An arginine on a helix stands at the centre of this site on a bacterial DUF5666 domain-containing protein, with a tyrosine one turn away and a lysine in the following loop. The binder is an antibody Fv. Nothing here was measured: every structure and effect comes from a predictive model.

Target sequence: MTHSSAYRRFLWFLALLLLVSCGGHGSGTGSQPDDAVSLIGQVLSVEDMSPVDGGITITVRSDAGAEEILLFPSLFTYPPPDDETLRLYQIVRQLKPGDRIRATGQPAEEGLRLESLVILPPF

Starting antibody: VH: QVKLVQSGAEVKKPGASVKVSCKASGYTFIKYYAAWVRQAPGQGLEWIGEILPGYSLTNYAQKFQGRATMTADTSTSTVYMELSSLRSEDTAVYYCARTPLTSMDMAVWGQGTTVTVSS VL: DIQMTQSPSSLSASVGDRVTITCQASQDINLALNWYQQKPGKAPKLLIYYADNLESGVPSRFSGSGSGTDYTFTISSLQPEDIATYYCQQDRTLPVTFGGGTKVEIK

Co-folded model of the target and the binder:
């Protein structure tokens, strides 16, 4: 097990946040509601983490070249997922390695908490 | 040991309904889709739809919208597929299969249930 | 819906022959393609998932390849127990769709 992948994702996150906020005049912080991150990239893997009571973990190579983790929450929670989460899941269910995507989400400790996802046409 | 066991053969008249059951064991029932696939005599495989138990989150092929209804009973780890307004062309073997949350490959299948529709 | 065109519909080959079956999707499915074997009176058995990954316990004489819309299933050396009908299935989008099947027989 290596930690270099997580370190590279963390650095890429910081770079993306700076790029996203460069026209806004503010300093980006990962804790603010307006710190949502957008990325475009190619899916590397989609992993079902429900055997360890997790959600679905999507690994993406961004167009900037960094690996990012997108986090989709567990469907097996109390309270149950809301309708927006179930709608997003219908996209996630069809996601494949190699897909080109646009995603948005909130920074979190282990990656980006997914808020929106669109599967893009290939190049 | 992961296993899907289906209900027995059915003989029906045109216009009736049929309800096929599929009992799961050896895995966490609510964490997988159950898919339904049929095969008419001498014909290929035809996907009917799928259900994620617990939420009754369903997807149906357009051909079966309005005629097929899938349900699940989490207390018995059993999924059901009901097909209404039966016609002779609905004569087939009906299979249930387990698919993952993140893909639609079917690695585990029930033994099949023969449904015969004849007058 | 994504249509799957499988060919040939049937073939006969000798034990030891290389057998090739093709499957064409009506649109790019990005390797989201599975292969099944079905023997008479039995449920289908998954052999290959995501174009080229061999399911656990499946003999290595079975393989898959392809990209985009065009996919190939190969039996490198046909055995008597490989008499069956083979199906492709796209895993790209709902609804799930299958090819028409290829019946493989021994000469």
């Amino acid at each position: 097990m290596t930690h270099s992948s997580a370190y590279r994702r963390f650095l890429w996150f910081l770079a993306l946040l700076l790029l996203v906020s460069c026209g806004g005049h503010g300093s980006g912080t990962g804790s603010q509601p307006d710190d949502a991150v957008s990325l475009i990239g190619q899916v590397l893997s989609v992993e079902d983490m429900s055997p360890v009571d997790g959600g679905i973990t999507i690994t993406v190579r961004s167009d900037a070249g960094a690996e990012e983790i997108l986090l989709f929450p567990s469907l097996f929670t109390y309270p149950p997922p809301d309708d927006e989460t179930l709608r997003l899941y219908q996209i996630v269910r069809q996601l494949k390695p190699g897909d080109r995507i646009r995603a948005t989400g909130q920074p979190a400790e282990e990656g980006l908490r997914l808020e929106s996802l669109v599967i893009l046409p290939p190049f | 040991q992961v296993k899907l066991v289906q209900s027995g053969a059915e003989v029906k008249k045109p216009g009736a309904s049929v309800k096929v059951s599929c009992k799961a064991s050896g895995y966490t029932f609510i964490k997988y889709y159950a898919a339904w696939v049929r095969q008419a005599p001498g014909q290929g495989l035809e996907w009917i739809g799928e259900i994620l138990p617990g939420y009754s989150l369903t997807n149906y092929a357009q051909k079966f919208q309005g005629r097929a209804t899938m349900t699940a009973d989490t207390s018995t780890s059993t999924v059901y597929m009901e097909l209404s307004s039966l016609r002779s062309e609905d004569t087939a073997v009906y299979y249930c299969a387990r698919t993952p949350l993140t893909s639609m490959d079917m690695a585990v299948w029930g033994q099949g249930t023969t449904v015969t529709v004849s007058s | 819906d994504i249509q799957m065109t499988q060919s040939p519909s049937s073939l006969s080959a000798s034990v030891g022959d290389r057998v090739t079956i093709t499957c064409q999707a009506s649109q790019d499915i990005n390797l989201a393609l599975n292969w099944y074997q079905q023997k008479p009176g039995k449920a289908p058995k998954l052999l290959i998932y995501y174009a080229d990954n061999l399911e656990s316990g499946v003999p290595s004489r079975f393989s898959g390849s392809g990209s985009g819309t065009d996919y190939t299933f190969t039996i490198s050396s046909l055995q008597p127990e490989d008499i069956a009908t083979y199906y492709c299935q796209q895993d790209r989008t709902l609804p799930v769709t299958f090819g028409g099947g290829t019946k493989v027989e021994i000469k």

Numbering runs sequentially along each chain. Antibody residues are marked heavy or light, and all others belong to the target. Initially, the heavy chain surrounds Arg93 and Tyr89, while the light chain meets Lys96, Pro97 and Asp99. Each mutant is built on and compared with the reference, the best design so far.

Heavy Thr102→Asn alters a CDR-H3 residue that packs against Val46, Asp48 and Ile56. Predicted binding is weaker. The asparagine only brushes its neighbours, probably because a polar amide fits this partly hydrophobic patch less well than threonine's branched, methyl-bearing side chain.

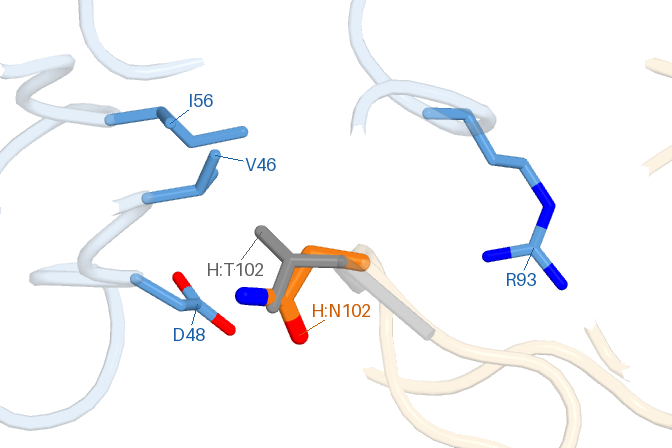
Heavy Thr102→Asn near Val46, Asp48, Ile56 and Arg93, with the old side chain gray, the new one orange and target residues blue. Each close-up shows one of several predicted models, with close polar atoms joined by dashes; the description keeps to bonds found in a majority of the models.

Heavy Met104→Trp, in the same loop, replaces a side chain lying against Arg93 and Gln94. The modelled interaction gets stronger, and this mutant becomes the reference. Tryptophan keeps both partners, and its broad ring may cover them better. Elsewhere, new hydrogen bonds join heavy Thr99 to Arg93 and light Thr93 to Gln94.

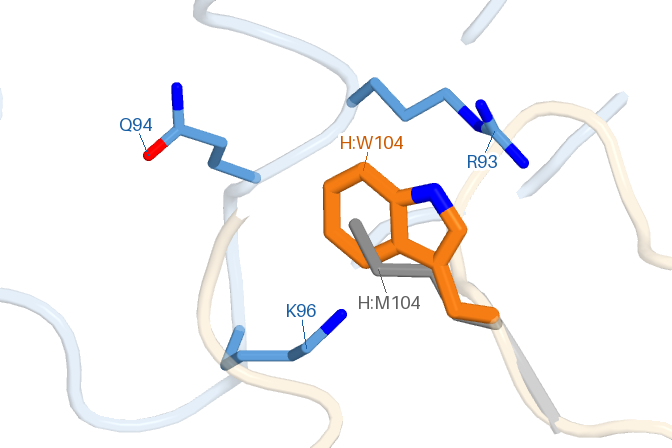
Heavy Met104→Trp with Arg93, Gln94 and Lys96.

Heavy Tyr33→Glu changes a CDR-H1 ring that packs on Tyr89 and Arg93. The mutant is predicted to bind more tightly, so the reference now carries both Glu33 and Trp104 in its heavy chain. The glutamate hydrogen-bonds to Tyr89 and forms a salt bridge with Arg93, while heavy Leu52 gains packing on Tyr89. A few contacts elsewhere are lost, but the added charge pairing plausibly outweighs them.

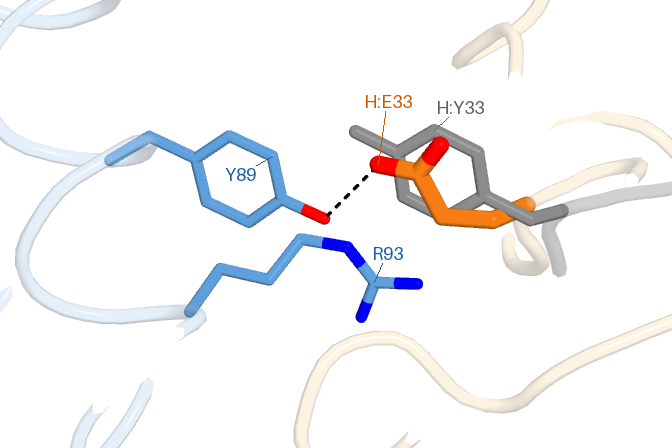
Heavy Tyr33→Glu with Tyr89 and Arg93.

In CDR-H3, heavy Pro100→Asn affects a residue whose backbone hydrogen-bonds to Arg93. The mutation is predicted to be damaging. That bond survives, and new backbone bonds reach Asp48 and Lys96, but heavy Ser103 loses its own bond to Arg93. Proline's rigidity may help hold the loop around the arginine.

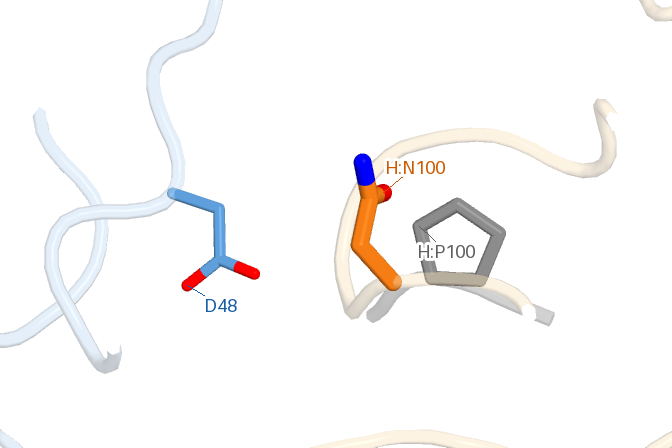
Heavy Pro100→Asn beside Asp48.

Light Ala32→Ile enlarges a CDR-L1 residue that just grazes Lys96. Predicted binding is much weaker. The model cannot place this antibody with confidence, so any explanation is tentative, but there may be too little room beside the lysine for a branched side chain.

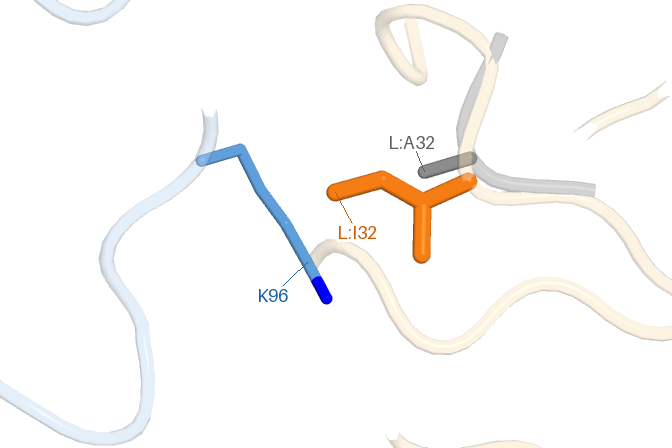
Light Ala32→Ile near Lys96, overlaid on the reference pose.

Heavy Tyr55, in CDR-H2, hydrogen-bonds to the Leu75 backbone and packs against Leu75, Pro81 and Leu86. Heavy Tyr55→Ile is predicted to be severely damaging. No reliable arrangement of the complex emerges. Isoleucine is hydrophobic, but it lacks the ring's reach and its hydroxyl, and either could matter.

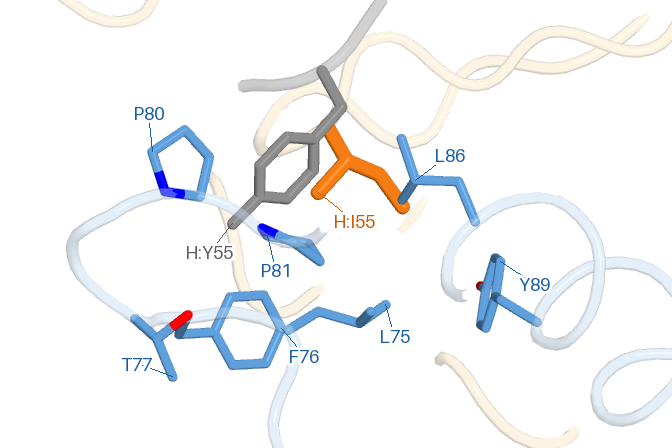
Heavy Tyr55→Ile among Leu75, Phe76, Pro81 and Leu86, overlaid on the reference pose.

Nearby, heavy Leu57→Val shortens a side chain resting on Leu86, Tyr89 and Gln90. This is predicted to be tolerated, with no clear gain, so leucine stays. Valine loses Tyr89 but keeps the other two, which seems to be enough.

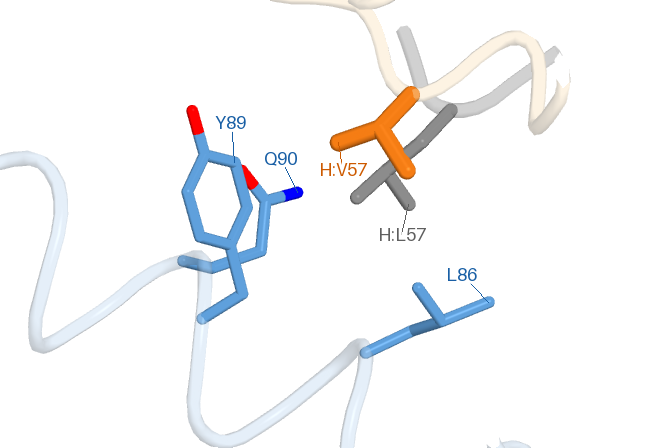
Heavy Leu57→Val with Leu86, Tyr89 and Gln90.

Heavy Glu50→Leu removes the CDR-H2 carboxylate that forms a salt bridge with Arg93. The modelled interaction gets much weaker. Leucine scarcely reaches the arginine, and the hydrogen bonds from heavy Thr99 to Arg93 and heavy Asn59 to Gln90 disappear. The glutamate likely both balances the charge and positions the arginine for other partners.

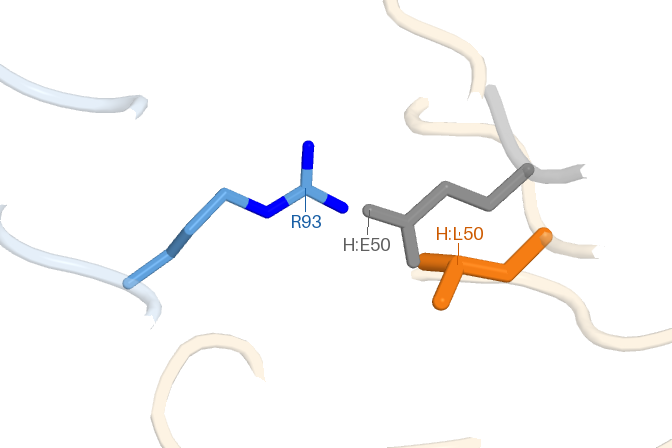
Heavy Glu50→Leu beside Arg93.

Heavy Asn59→Gln lengthens the CDR-H2 amide that hydrogen-bonds to Gln90. Predicted binding is essentially unchanged, and the reference keeps asparagine. Glutamine makes only glancing contact with Gln90, suggesting that this bond contributes little.

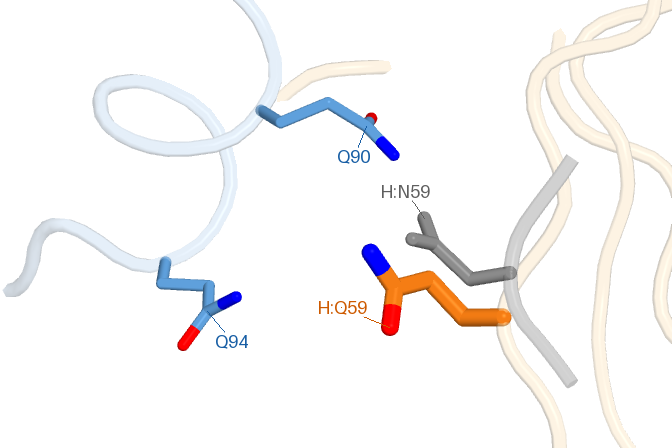
Heavy Asn59→Gln with Gln90 and Gln94.

Light Arg92, in CDR-L3, forms a salt bridge with Asp99, hydrogen-bonds to the Gln94 backbone and packs along Lys96. With light Arg92→Phe, the antibody is predicted to bind more weakly. The ring still lies against Lys96, but both polar interactions are gone, which probably explains the cost.

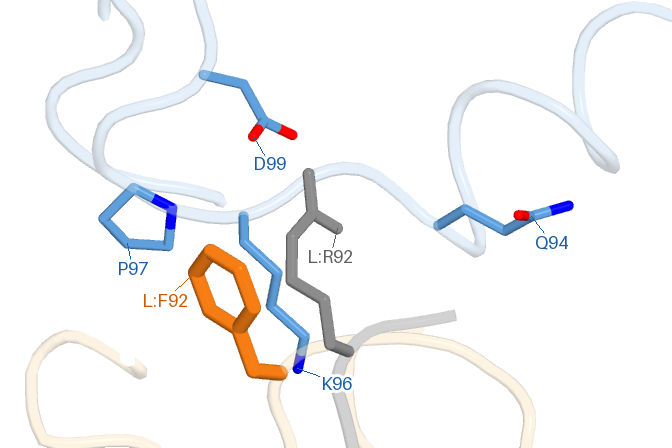
Light Arg92→Phe with Gln94, Lys96, Pro97 and Asp99.

Light Arg92→Val puts a small, branched residue in place of that same arginine. Here predicted binding is far weaker. Valine barely reaches Gln94 or Lys96, losing the packing along with the polar bonds. Together, the two mutants suggest that both length and polar chemistry count here.

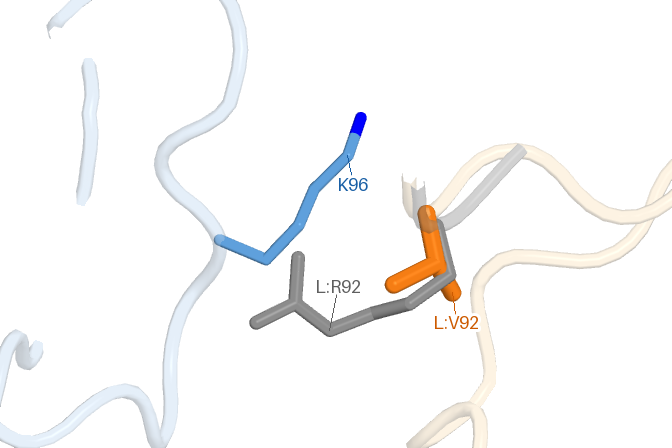
Light Arg92→Val near Lys96, with the reference overlaid on the mutant's pose.

Heavy Leu52→Phe adds bulk where CDR-H2 packs on Tyr89. The mutation is predicted to be highly damaging, and the model finds no trustworthy binding mode. Crowding is a possible cause, since a rigid ring may not fit the space that leucine fills.

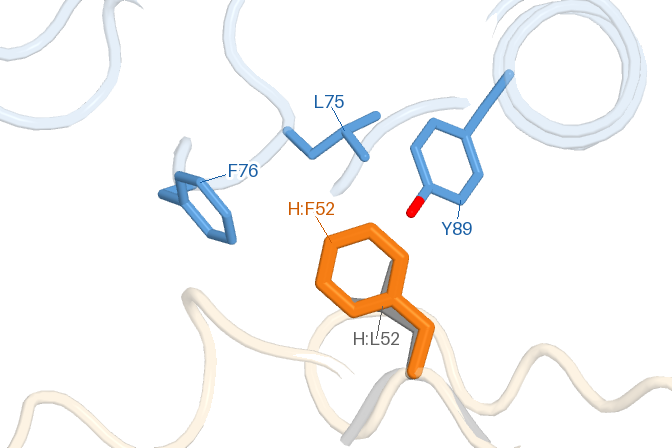
Heavy Leu52→Phe near Leu75, Phe76 and Tyr89, overlaid on the reference pose.

Heavy Lys31→Arg swaps a CDR-H1 residue that hydrogen-bonds to the Ser50 backbone and packs on Ser50 and Phe76. The modelled interaction stays about as strong, and lysine is retained. Arginine reproduces these contacts, as befits another long, positive side chain.

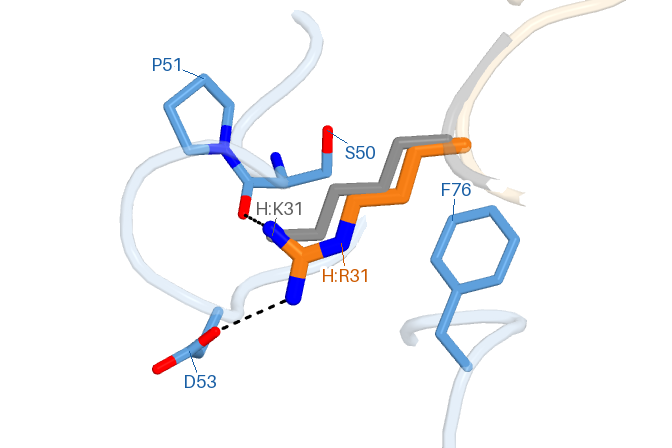
Heavy Lys31→Arg with Ser50, Pro51, Asp53 and Phe76.

Heavy Thr58→His alters a CDR-H2 residue that has only marginal contact with Gln90. The mutant is predicted to bind far more weakly, and its placement on the target is uncertain. The contacts do not explain this, though histidine might disturb the antibody's own loop.

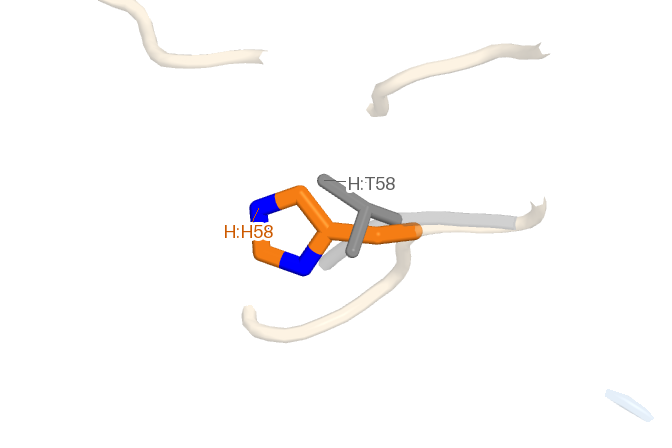
Heavy Thr58→His overlaid on the reference pose, with no target residue close enough to draw.

Heavy Ile30→Val trims a CDR-H1 side chain that packs on Phe76. The change is predicted to be tolerated without being advantageous, so isoleucine remains. Valine hardly meets the ring, implying that this contact is a minor one.

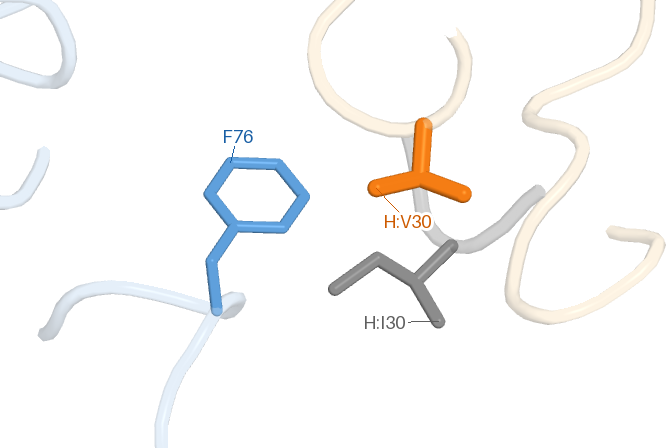
Heavy Ile30→Val beside Phe76.

Heavy Leu101→Phe enlarges a CDR-H3 residue that packs on Phe76 and Tyr89 and bonds to Arg93 through its backbone. Predicted binding is weaker. Phenylalanine keeps both aromatic partners and adds Leu75, but the bond to Arg93 is lost. The larger ring may shift the backbone, trading a valuable hydrogen bond for less useful packing.

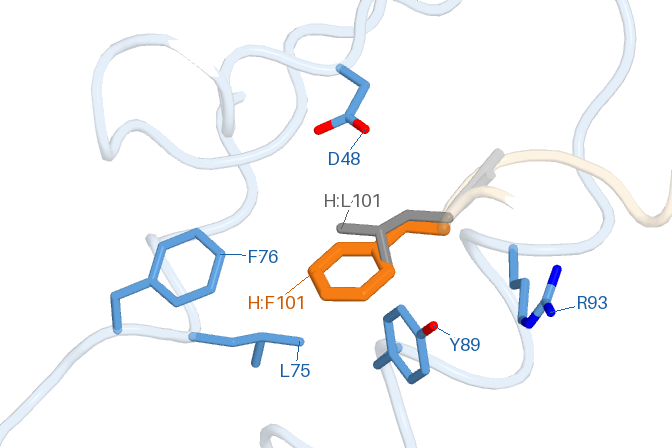
Heavy Leu101→Phe with Asp48, Leu75, Phe76, Tyr89 and Arg93.

The best design overall carries heavy Tyr33→Glu/Met104→Trp and an unchanged light chain. It is predicted to bind much more tightly than the starting antibody, with a confidently modelled interface.

Final antibody: VH: QVKLVQSGAEVKKPGASVKVSCKASGYTFIKYEAAWVRQAPGQGLEWIGEILPGYSLTNYAQKFQGRATMTADTSTSTVYMELSSLRSEDTAVYYCARTPLTSWDMAVWGQGTTVTVSS VL: DIQMTQSPSSLSASVGDRVTITCQASQDINLALNWYQQKPGKAPKLLIYYADNLESGVPSRFSGSGSGTDYTFTISSLQPEDIATYYCQQDRTLPVTFGGGTKVEIK

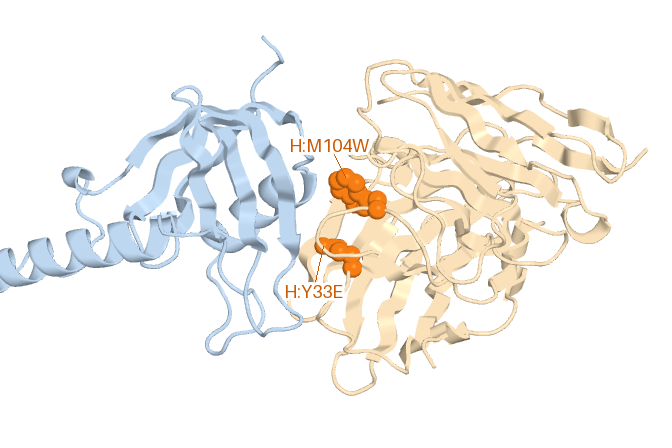
The final complex, with the target pale blue, the antibody pale orange and the mutated side chains as orange spheres.

Above all, the predictions favor a binder that encloses Arg93. Heavy Glu33 and Glu50 supply negative charge, heavy Trp104 offers a broad aromatic face, and the backbone of heavy Pro100, Leu101 and Ser103 provides hydrogen bonds. Around this centre, they favor heavy Tyr55 reaching Leu75, Pro81 and Leu86, leucines at heavy 52 and 101 against Tyr89, and compact heavy Thr102 on Val46 and Ile56. On the light chain, long, positive Arg92 suits Asp99, while Asp91, which was never mutated, pairs with Lys96.

Conservative swaps at heavy 30, 31, 57 and 59 make little predicted difference. The changes to avoid, according to the model, are removing the charge at heavy 50 or light 92, giving up heavy Tyr55, putting asparagine at heavy 100 or 102, and adding bulk at light 32 or heavy 52, 58 or 101.